# Minibinder variants against a Nesterenkonia glycerol operon regulatory protein

Target, the glycerol operon regulatory protein from Nesterenkonia: MSKDTNRAGVQSVGRAFELIEVLAGQGGAATLSELSIATELPAATVHRLLRTLIDCGYLVQLRDRRYGLSQKLVPLGDVAARRNRR

Starting minibinder, 66 residues: SNGMPSAEGALLRYYRENLDEILSRVRADMGDPEDDEDDGPDFTDKDAAFLKAVLKKGVEILLANQ

Computed backbone of the complex, before any changes:
């Protein structure tokens, strides 16, 4: 089942994007366990991704061990949507 | 992703559409991190550093082209 296996660096980026997408689709917040299940990644891997994304300011830790999307993504997404560089 | 025109979805689409350019610039900046010392977990400290660089570079390119 290694159909989408890419180079190590690209794989990590893709996994981070999937986490953000799952969070967005689940109303903007989820627990580590919910994210691990939805992404099919080991909980330890997801936890490291979450900590990295929190360090970057893309995610925030919420109460009850939930993680959410940072509001900092909103203005960046607005730029992306408006520019549609093509 | 499916008919959800959210800011987050638009940002992720931007990254996916421009990923080759973003990766190329990150590799130029970091000198292509090919350290593979351990067959440890799927997400190493080097992977985390690379991810941070990709996210930062993507924002830089996005804002420069606005």

The site was a largely helical surface. Binder helix 1 lay against target Phe17, Ile20 and Glu21 and the stretch from Leu73 to Ala81. A loop placed binder Phe43 beside target Arg48 and Leu49, and helix 2 ran across target Val13, Thr52, Tyr58, Leu76 and Val79.

All structures and binding outcomes here were computed predictions, and none was measured experimentally. Each mutant was built on and compared with the template, meaning the best design up to that point.

## 1. L23Y/V59F/Q66T

Binder Leu23 grazed target Val10, Val59 rested on target Leu76, and Gln66 met target Val79 and Arg83. The mutant gave a predicted loss. Tyr23 reached target Val10 and Val13 and Phe59 stayed on Leu76, but Thr66 gave up a backbone hydrogen bond to Arg83. Crowding at 59 or the loosened terminus may have been responsible.

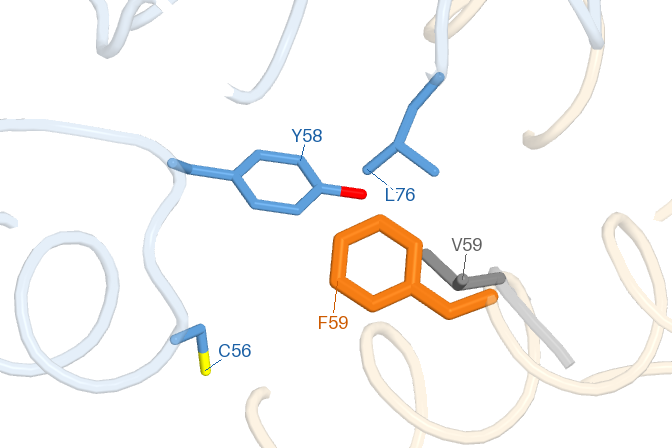
V59F beside target Cys56, Tyr58 and Leu76, with the old side chain gray, the new one orange and target residues blue. Each close-up shows one of several predicted models, with close polar atoms joined by dashes; a bond that most other predictions lack is treated as absent in the text.

## 2. M4L/F43Y

Binder Met4 brushed target Ala24, while Phe43 sat among target Ser12, Arg48, Leu49 and Thr52. Predicted binding was essentially unchanged, and the template stayed. Leu4 found no lasting partner. Tyr43 occupied the same pocket and hydrogen-bonded to target Thr52, perhaps only repaying the cost of stripping water from its hydroxyl.

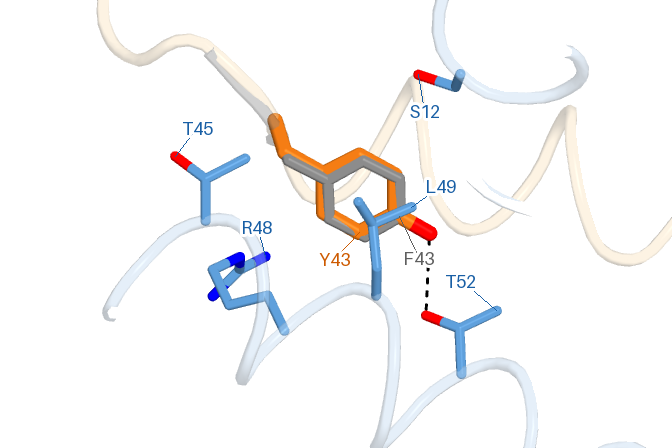
F43Y among target Ser12, Arg48, Leu49 and Thr52.

## 3. Y14D/Y15L

In binder helix 1, Tyr14 skimmed target Ala80, and Tyr15 lay on target Phe17 while hydrogen-bonding to Tyr58. Neither a gain nor a loss was predicted. Asp14 formed a salt bridge with target Arg83, and Leu15 kept the Phe17 contact without the hydrogen bond, so the two effects may have cancelled.

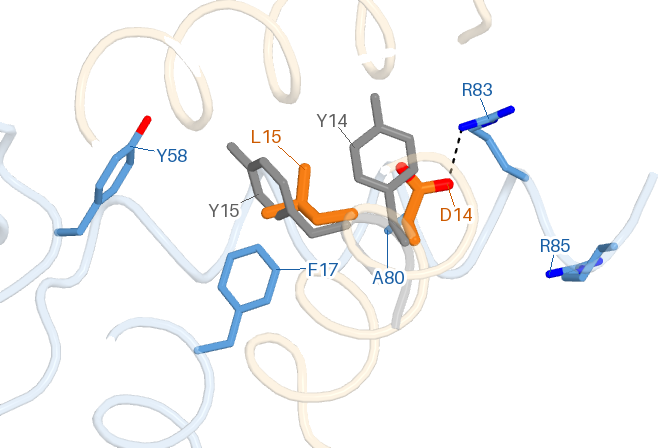
Y14D/Y15L with target Phe17, Tyr58, Ala80 and Arg83.

## 4. L11V/T44W/Q66Y

Binder Leu11 touched target Leu76, loop residue Thr44 had no regular partner, and Gln66 met target Val79 and Arg83. A predicted loss followed. Val11 still reached Leu76, but Tyr66 nearly left the surface. Trp44 settled on target Arg48 as binder Phe43 lost Arg48 and Ser12, suggesting that the two rings competed.

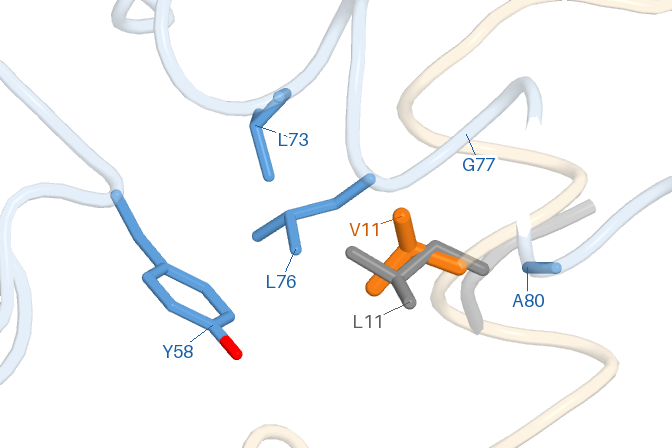
L11V near target Tyr58, Leu73 and Leu76.

## 5. L19F/L63F

Binder Leu19 lay just within reach of target Val13, and Leu63 leaned on target Val79. The prediction hardly moved. Phe19 covered target Val10 and Val13, and Phe63 added target Leu76. These positions apparently had room for rings but little need of them.

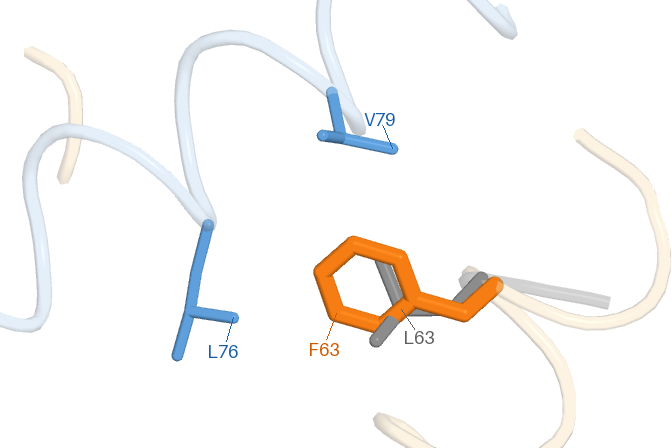
L63F against target Leu76 and Val79.

## 6. R27Y/D32I/F43Y

Binder Arg27 grazed target Val10, Asp32 had no stable contact, and Phe43 filled the pocket by target Leu49. This mutant gave a predicted gain and became the template. Tyr27 hydrogen-bonded to target Asn6, Ile32 brushed target Thr5, and Tyr43 bonded to target Thr52. Since F43Y had made no evident difference in mutant 2, the edits facing the target's N-terminal segment were the likelier contributors, though neither was isolated.

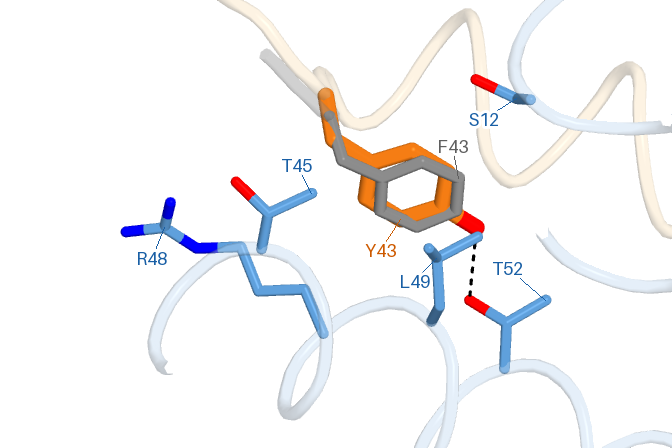
F43Y with target Ser12, Thr45, Arg48, Leu49 and Thr52.

## 7. L62W/Q66W

Near the binder's C-terminus, Leu62 lay on target Val79 and Ala80, and Gln66 also touched Val79. The predicted loss was large. Trp62 additionally reached target Leu76 and Trp66 target Arg83, but binder Arg13, Tyr14 and Leu63 lost contacts along that same target helix. The bulky indoles probably displaced their neighbors.

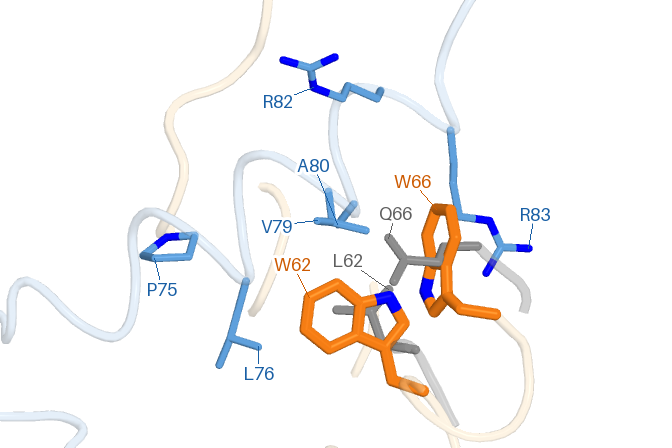
L62W/Q66W along target Leu76, Val79, Ala80 and Arg83.

## 8. L11V/D47N/L62R

Binder Leu11 contacted target Leu76, Asp47 target Ala8, and Leu62 target Val79 and Ala80. Together the edits produced a large predicted loss. Val11 added target Leu73, and Asn47 bonded to the backbone of target Gly9. Arg62 brought a positive charge close to target Arg83, making repulsion a plausible cause.

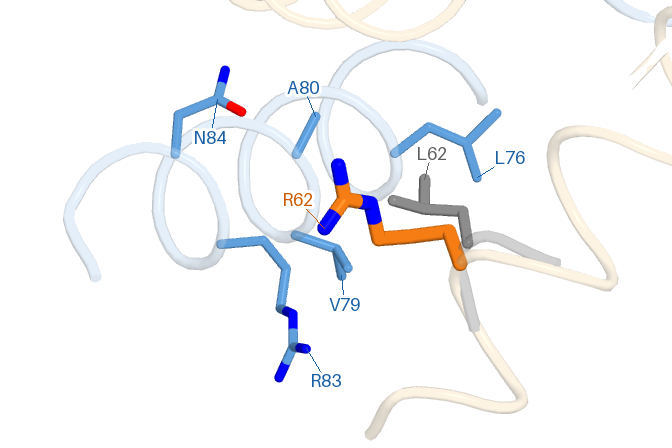
L62R beside target Val79, Ala80 and Arg83.

## 9. Y14E/F50V/L62I

Binder Tyr14 rested on target Arg83, Phe50 spanned target Gly9, Val10 and Val13, and Leu62 covered target Val79 and Ala80. The result was a predicted loss. Glu14 formed a salt bridge with Arg83, but Val50 retained only Gly9 and Ile62 made just glancing contact. Reduced packing by the β-branched residues may have outweighed the charge pair.

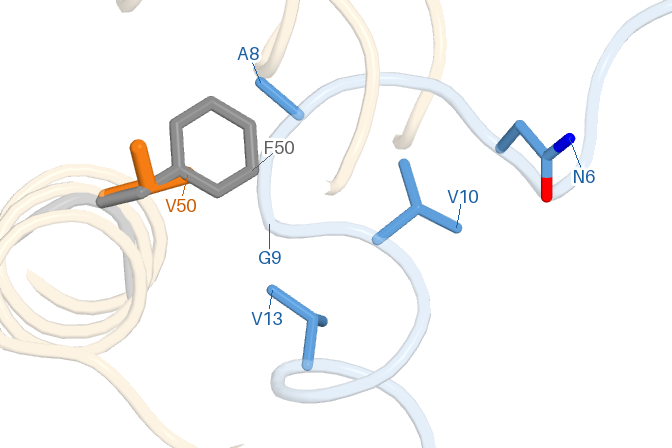
F50V near target Gly9, Val10 and Val13.

## 10. F50N/V59L

On binder helix 2, Phe50 covered target Gly9, Val10 and Val13, and Val59 touched target Leu76. A large loss was predicted. Asn50 traded that packing for a hydrogen bond to the Gly9 backbone, while Leu59 extended to target Tyr58. Lost nonpolar cover at 50 and extra bulk at 59 could both have mattered.

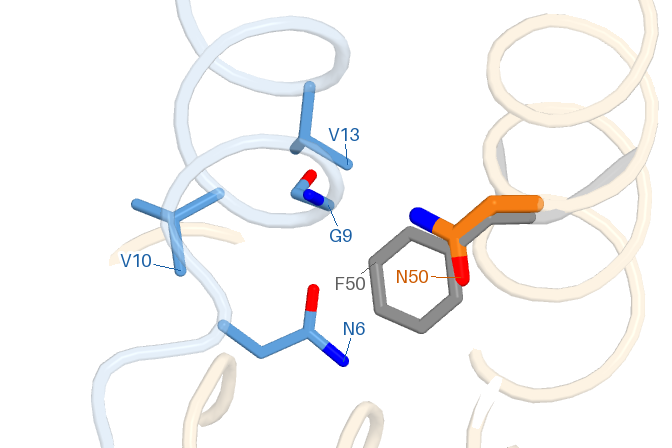
F50N with target Asn6, Gly9, Val10 and Val13.

## 11. D47Y/V54Y/I61E

Binder Asp47 sat by target Ala8, Val54 lay on target Val13, and Ile61 skimmed target Arg83. The mutant suffered a large predicted loss. Tyr47 added target Gly9, Tyr54 added target Phe17, and Glu61 had no lasting contact. Binder Phe50 came away from target Val10 and Val13, possibly pushed aside by the flanking rings.

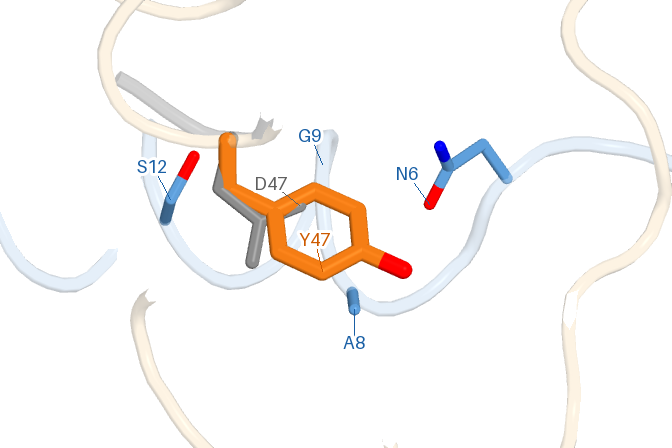
D47Y near target Asn6, Ala8, Gly9 and Ser12.

## 12. P5Y/D36A

Neither Pro5 nor Asp36, both in binder loops, contacted the target consistently. The pair brought a predicted gain and was carried forward in the template. Tyr5 remained unengaged, but Ala36 made a main-chain hydrogen bond with the backbone of target Ala8, and binder Asp20 paired with target Arg7. Removing a charge from this acidic loop may have let it settle against the target, although a role for Tyr5 was not excluded.

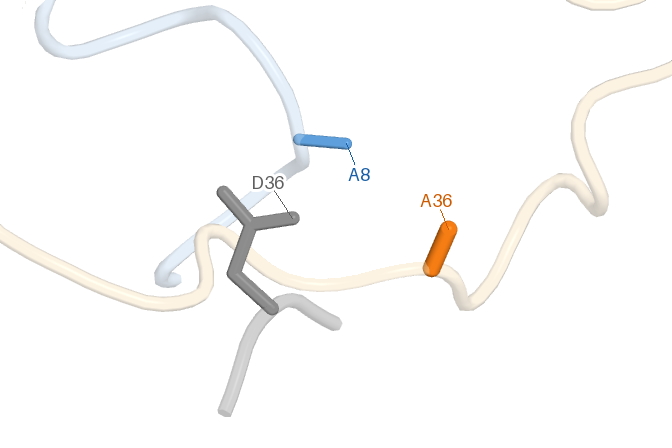
D36A beside target Ala8, with the old binder laid onto the new pose.

## 13. Y15K/Y43T

Binder Tyr15 engaged target Phe17 and Tyr58, and Tyr43 sat among target Ser12, Arg48, Leu49 and Thr52. The edits led to a large predicted loss. The mutant could not be placed reliably, leaving its contacts unknown. Removing both rings probably stripped away important packing.

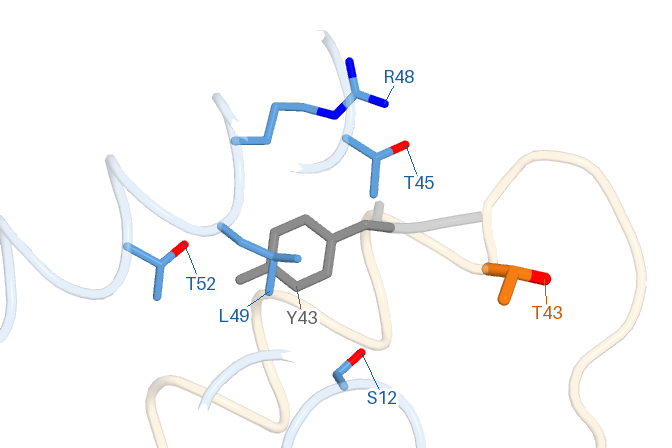
Y43T near target Arg48, Leu49 and Thr52, with the mutant laid onto the template's pose.

## 14. L11I/F50R

Binder Leu11 touched target Tyr58 and Leu76, while Phe50 now lay on target Ala8 and Gly9. Predicted binding held about level, so the template was kept. Ile11 met target Leu73, Leu76 and Gly77, and Arg50 retained Ala8 and Gly9. Arginine's long aliphatic stem may have substituted for a ring that, in this template, had already left the target's valines.

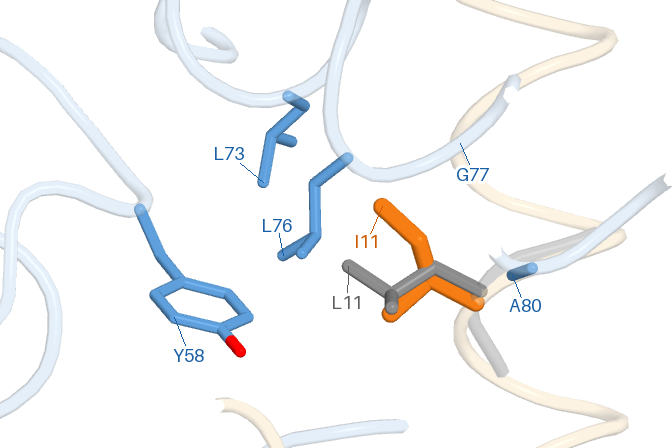
L11I among target Tyr58, Leu73, Leu76 and Gly77.

## 15. Y14E/L23D/Y43H

Binder Tyr14 leaned on target Arg83, Leu23 on target Arg7, and Tyr43 on the pocket around target Leu49. The outcome was a large predicted loss. No trustworthy arrangement of the complex emerged to explain it. As in mutant 13, position 43 had lost its six-membered ring, which suggested, without proving, an anchoring role.

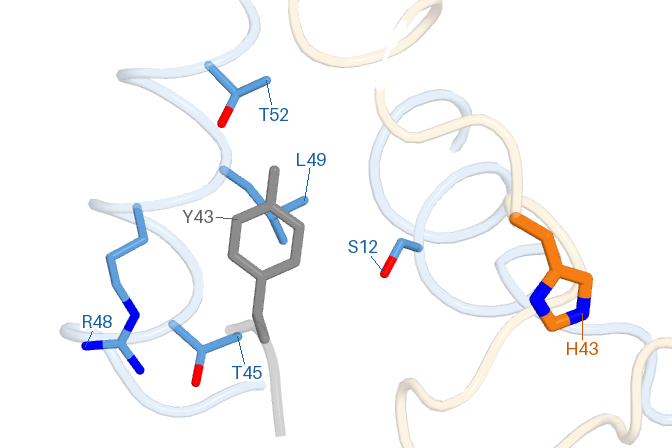
Y43H near target Ser12, Arg48, Leu49 and Thr52, with the mutant superimposed on the template's pose.

## 16. G3R/R13S/N18Q

Binder Gly3 had no fixed partner, Arg13 touched target Asn84, and Asn18 hydrogen-bonded to target Arg83. No appreciable change was predicted. Arg3 stayed free, Ser13 only grazed Asn84, and Gln18 lay against Arg83, which gained a salt bridge from binder Glu17. These peripheral polar contacts seemed interchangeable.

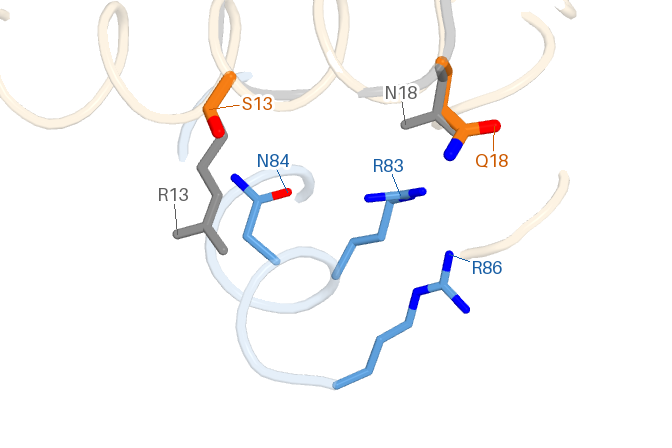
R13S/N18Q with target Arg83, Asn84 and Arg86.

## 17. L11D/V54Y

Binder Leu11 nestled against target Tyr58 and Leu76, and Val54 against target Val13. This combination registered a predicted loss. Asp11 kept Leu76 and bonded to the backbone of target Gly77, while Tyr54 stayed on Val13. Binder Ala10 and Arg13 lost their hold on target Asn84. A carboxylate in nonpolar surroundings was probably costly, and bulk at 54 may have added to it.

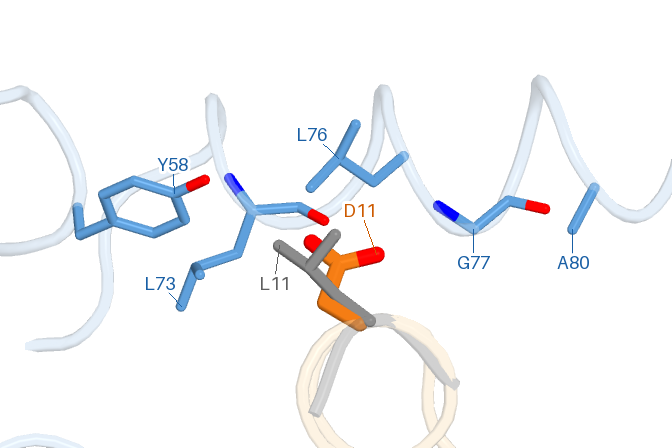
L11D beside target Tyr58, Leu76 and Gly77.

## 18. S1Q/A36Y/V59F

Binder Ser1 was unengaged, Ala36 bonded to the backbone of target Ala8, and Val59 met target Leu76. The prediction showed a large loss. Gln1 and Tyr36 made no lasting contact, and binder Leu23, Tyr27 and Glu34 lost contacts with target Arg7 or Ala8. Phe59 added target Tyr58. Disruption around the loop was a likely cause, possibly compounded by crowding at 59.

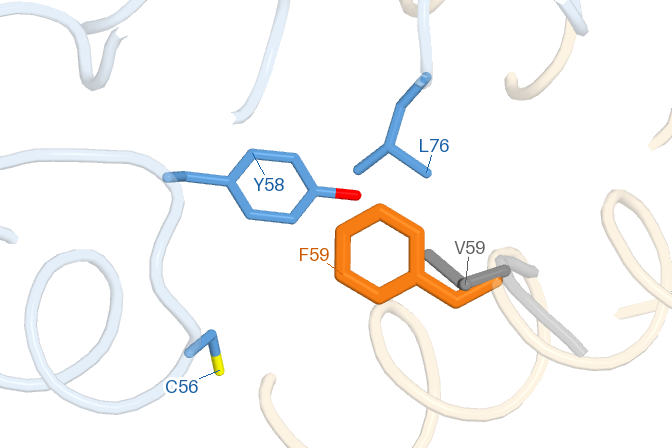
V59F against target Cys56, Tyr58 and Leu76.

## 19. A36T/L62V

Binder Ala36 paired with the backbone of target Ala8, and Leu62 covered target Val79 and Ala80. A loss was predicted. Thr36 preserved the backbone bond. Val62 made a backbone hydrogen bond to target Arg83 but no longer reached Ala80, and binder Asn18 lost its own bond to Arg83. The shorter side chain at 62 seemed the likelier culprit.

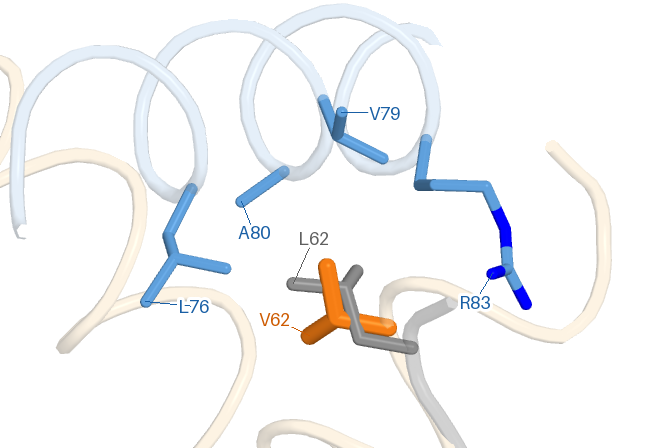
L62V near target Leu76, Val79, Ala80 and Arg83.

## The best design and what the target favored

Mutant 12 was the best overall: SNGMYSAEGALLRYYRENLDEILSRVYADMGIPEDAEDDGPDYTDKDAAFLKAVLKKGVEILLANQ

It carried P5Y/R27Y/D32I/D36A/F43Y, ranked far above the start in predicted binding, and had a confidently modelled interface.

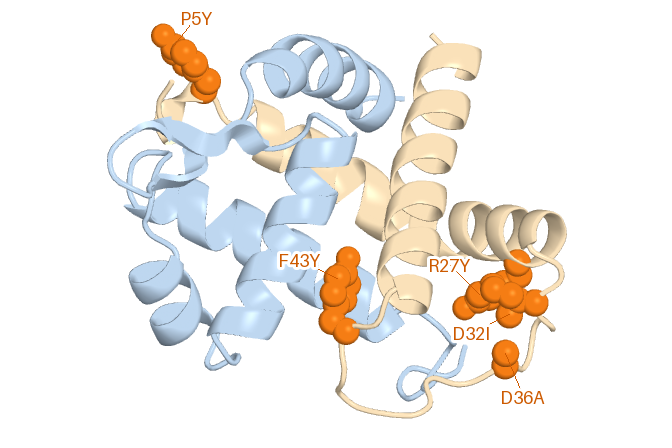
The whole final complex, with the target pale blue, the binder pale orange and side chains that differ from the start as orange spheres.

Because every mutant combined edits, preferences at single positions remained inferences. The predictions favored a closely fitted nonpolar core: leucine or isoleucine at binder position 11 against target Leu76, tyrosine or leucine at 15 on target Phe17, and phenylalanine or tyrosine at 43 by target Arg48 and Leu49. On helix 2 they favored valines at 54 and 59, facing target Val13 and Leu76, and leucine at 62 across target Val79 and Ala80. Position 50 suited a long side chain, either phenylalanine or, in the later template, arginine. Binder Leu12, Leu51 and Leu55 and the salt-bridging Arg16 and Lys52 also lined the interface but were never varied.

Both predicted gains came with new hydrogen bonds to the target's Asn6 to Ala8 segment, from tyrosine at binder position 27 and then from the backbone of a small residue at 36. The predictions disfavored designs with larger residues at 36, 54 or 59, short ones at 50, valine or aspartate at 11, or threonine or histidine at 43. The same held for those replacing binder Asp47, Leu62 or Gln66, including one that put a positive charge at 62 beside target Arg83. Added contacts did little for predicted binding when they came at the expense of the existing core.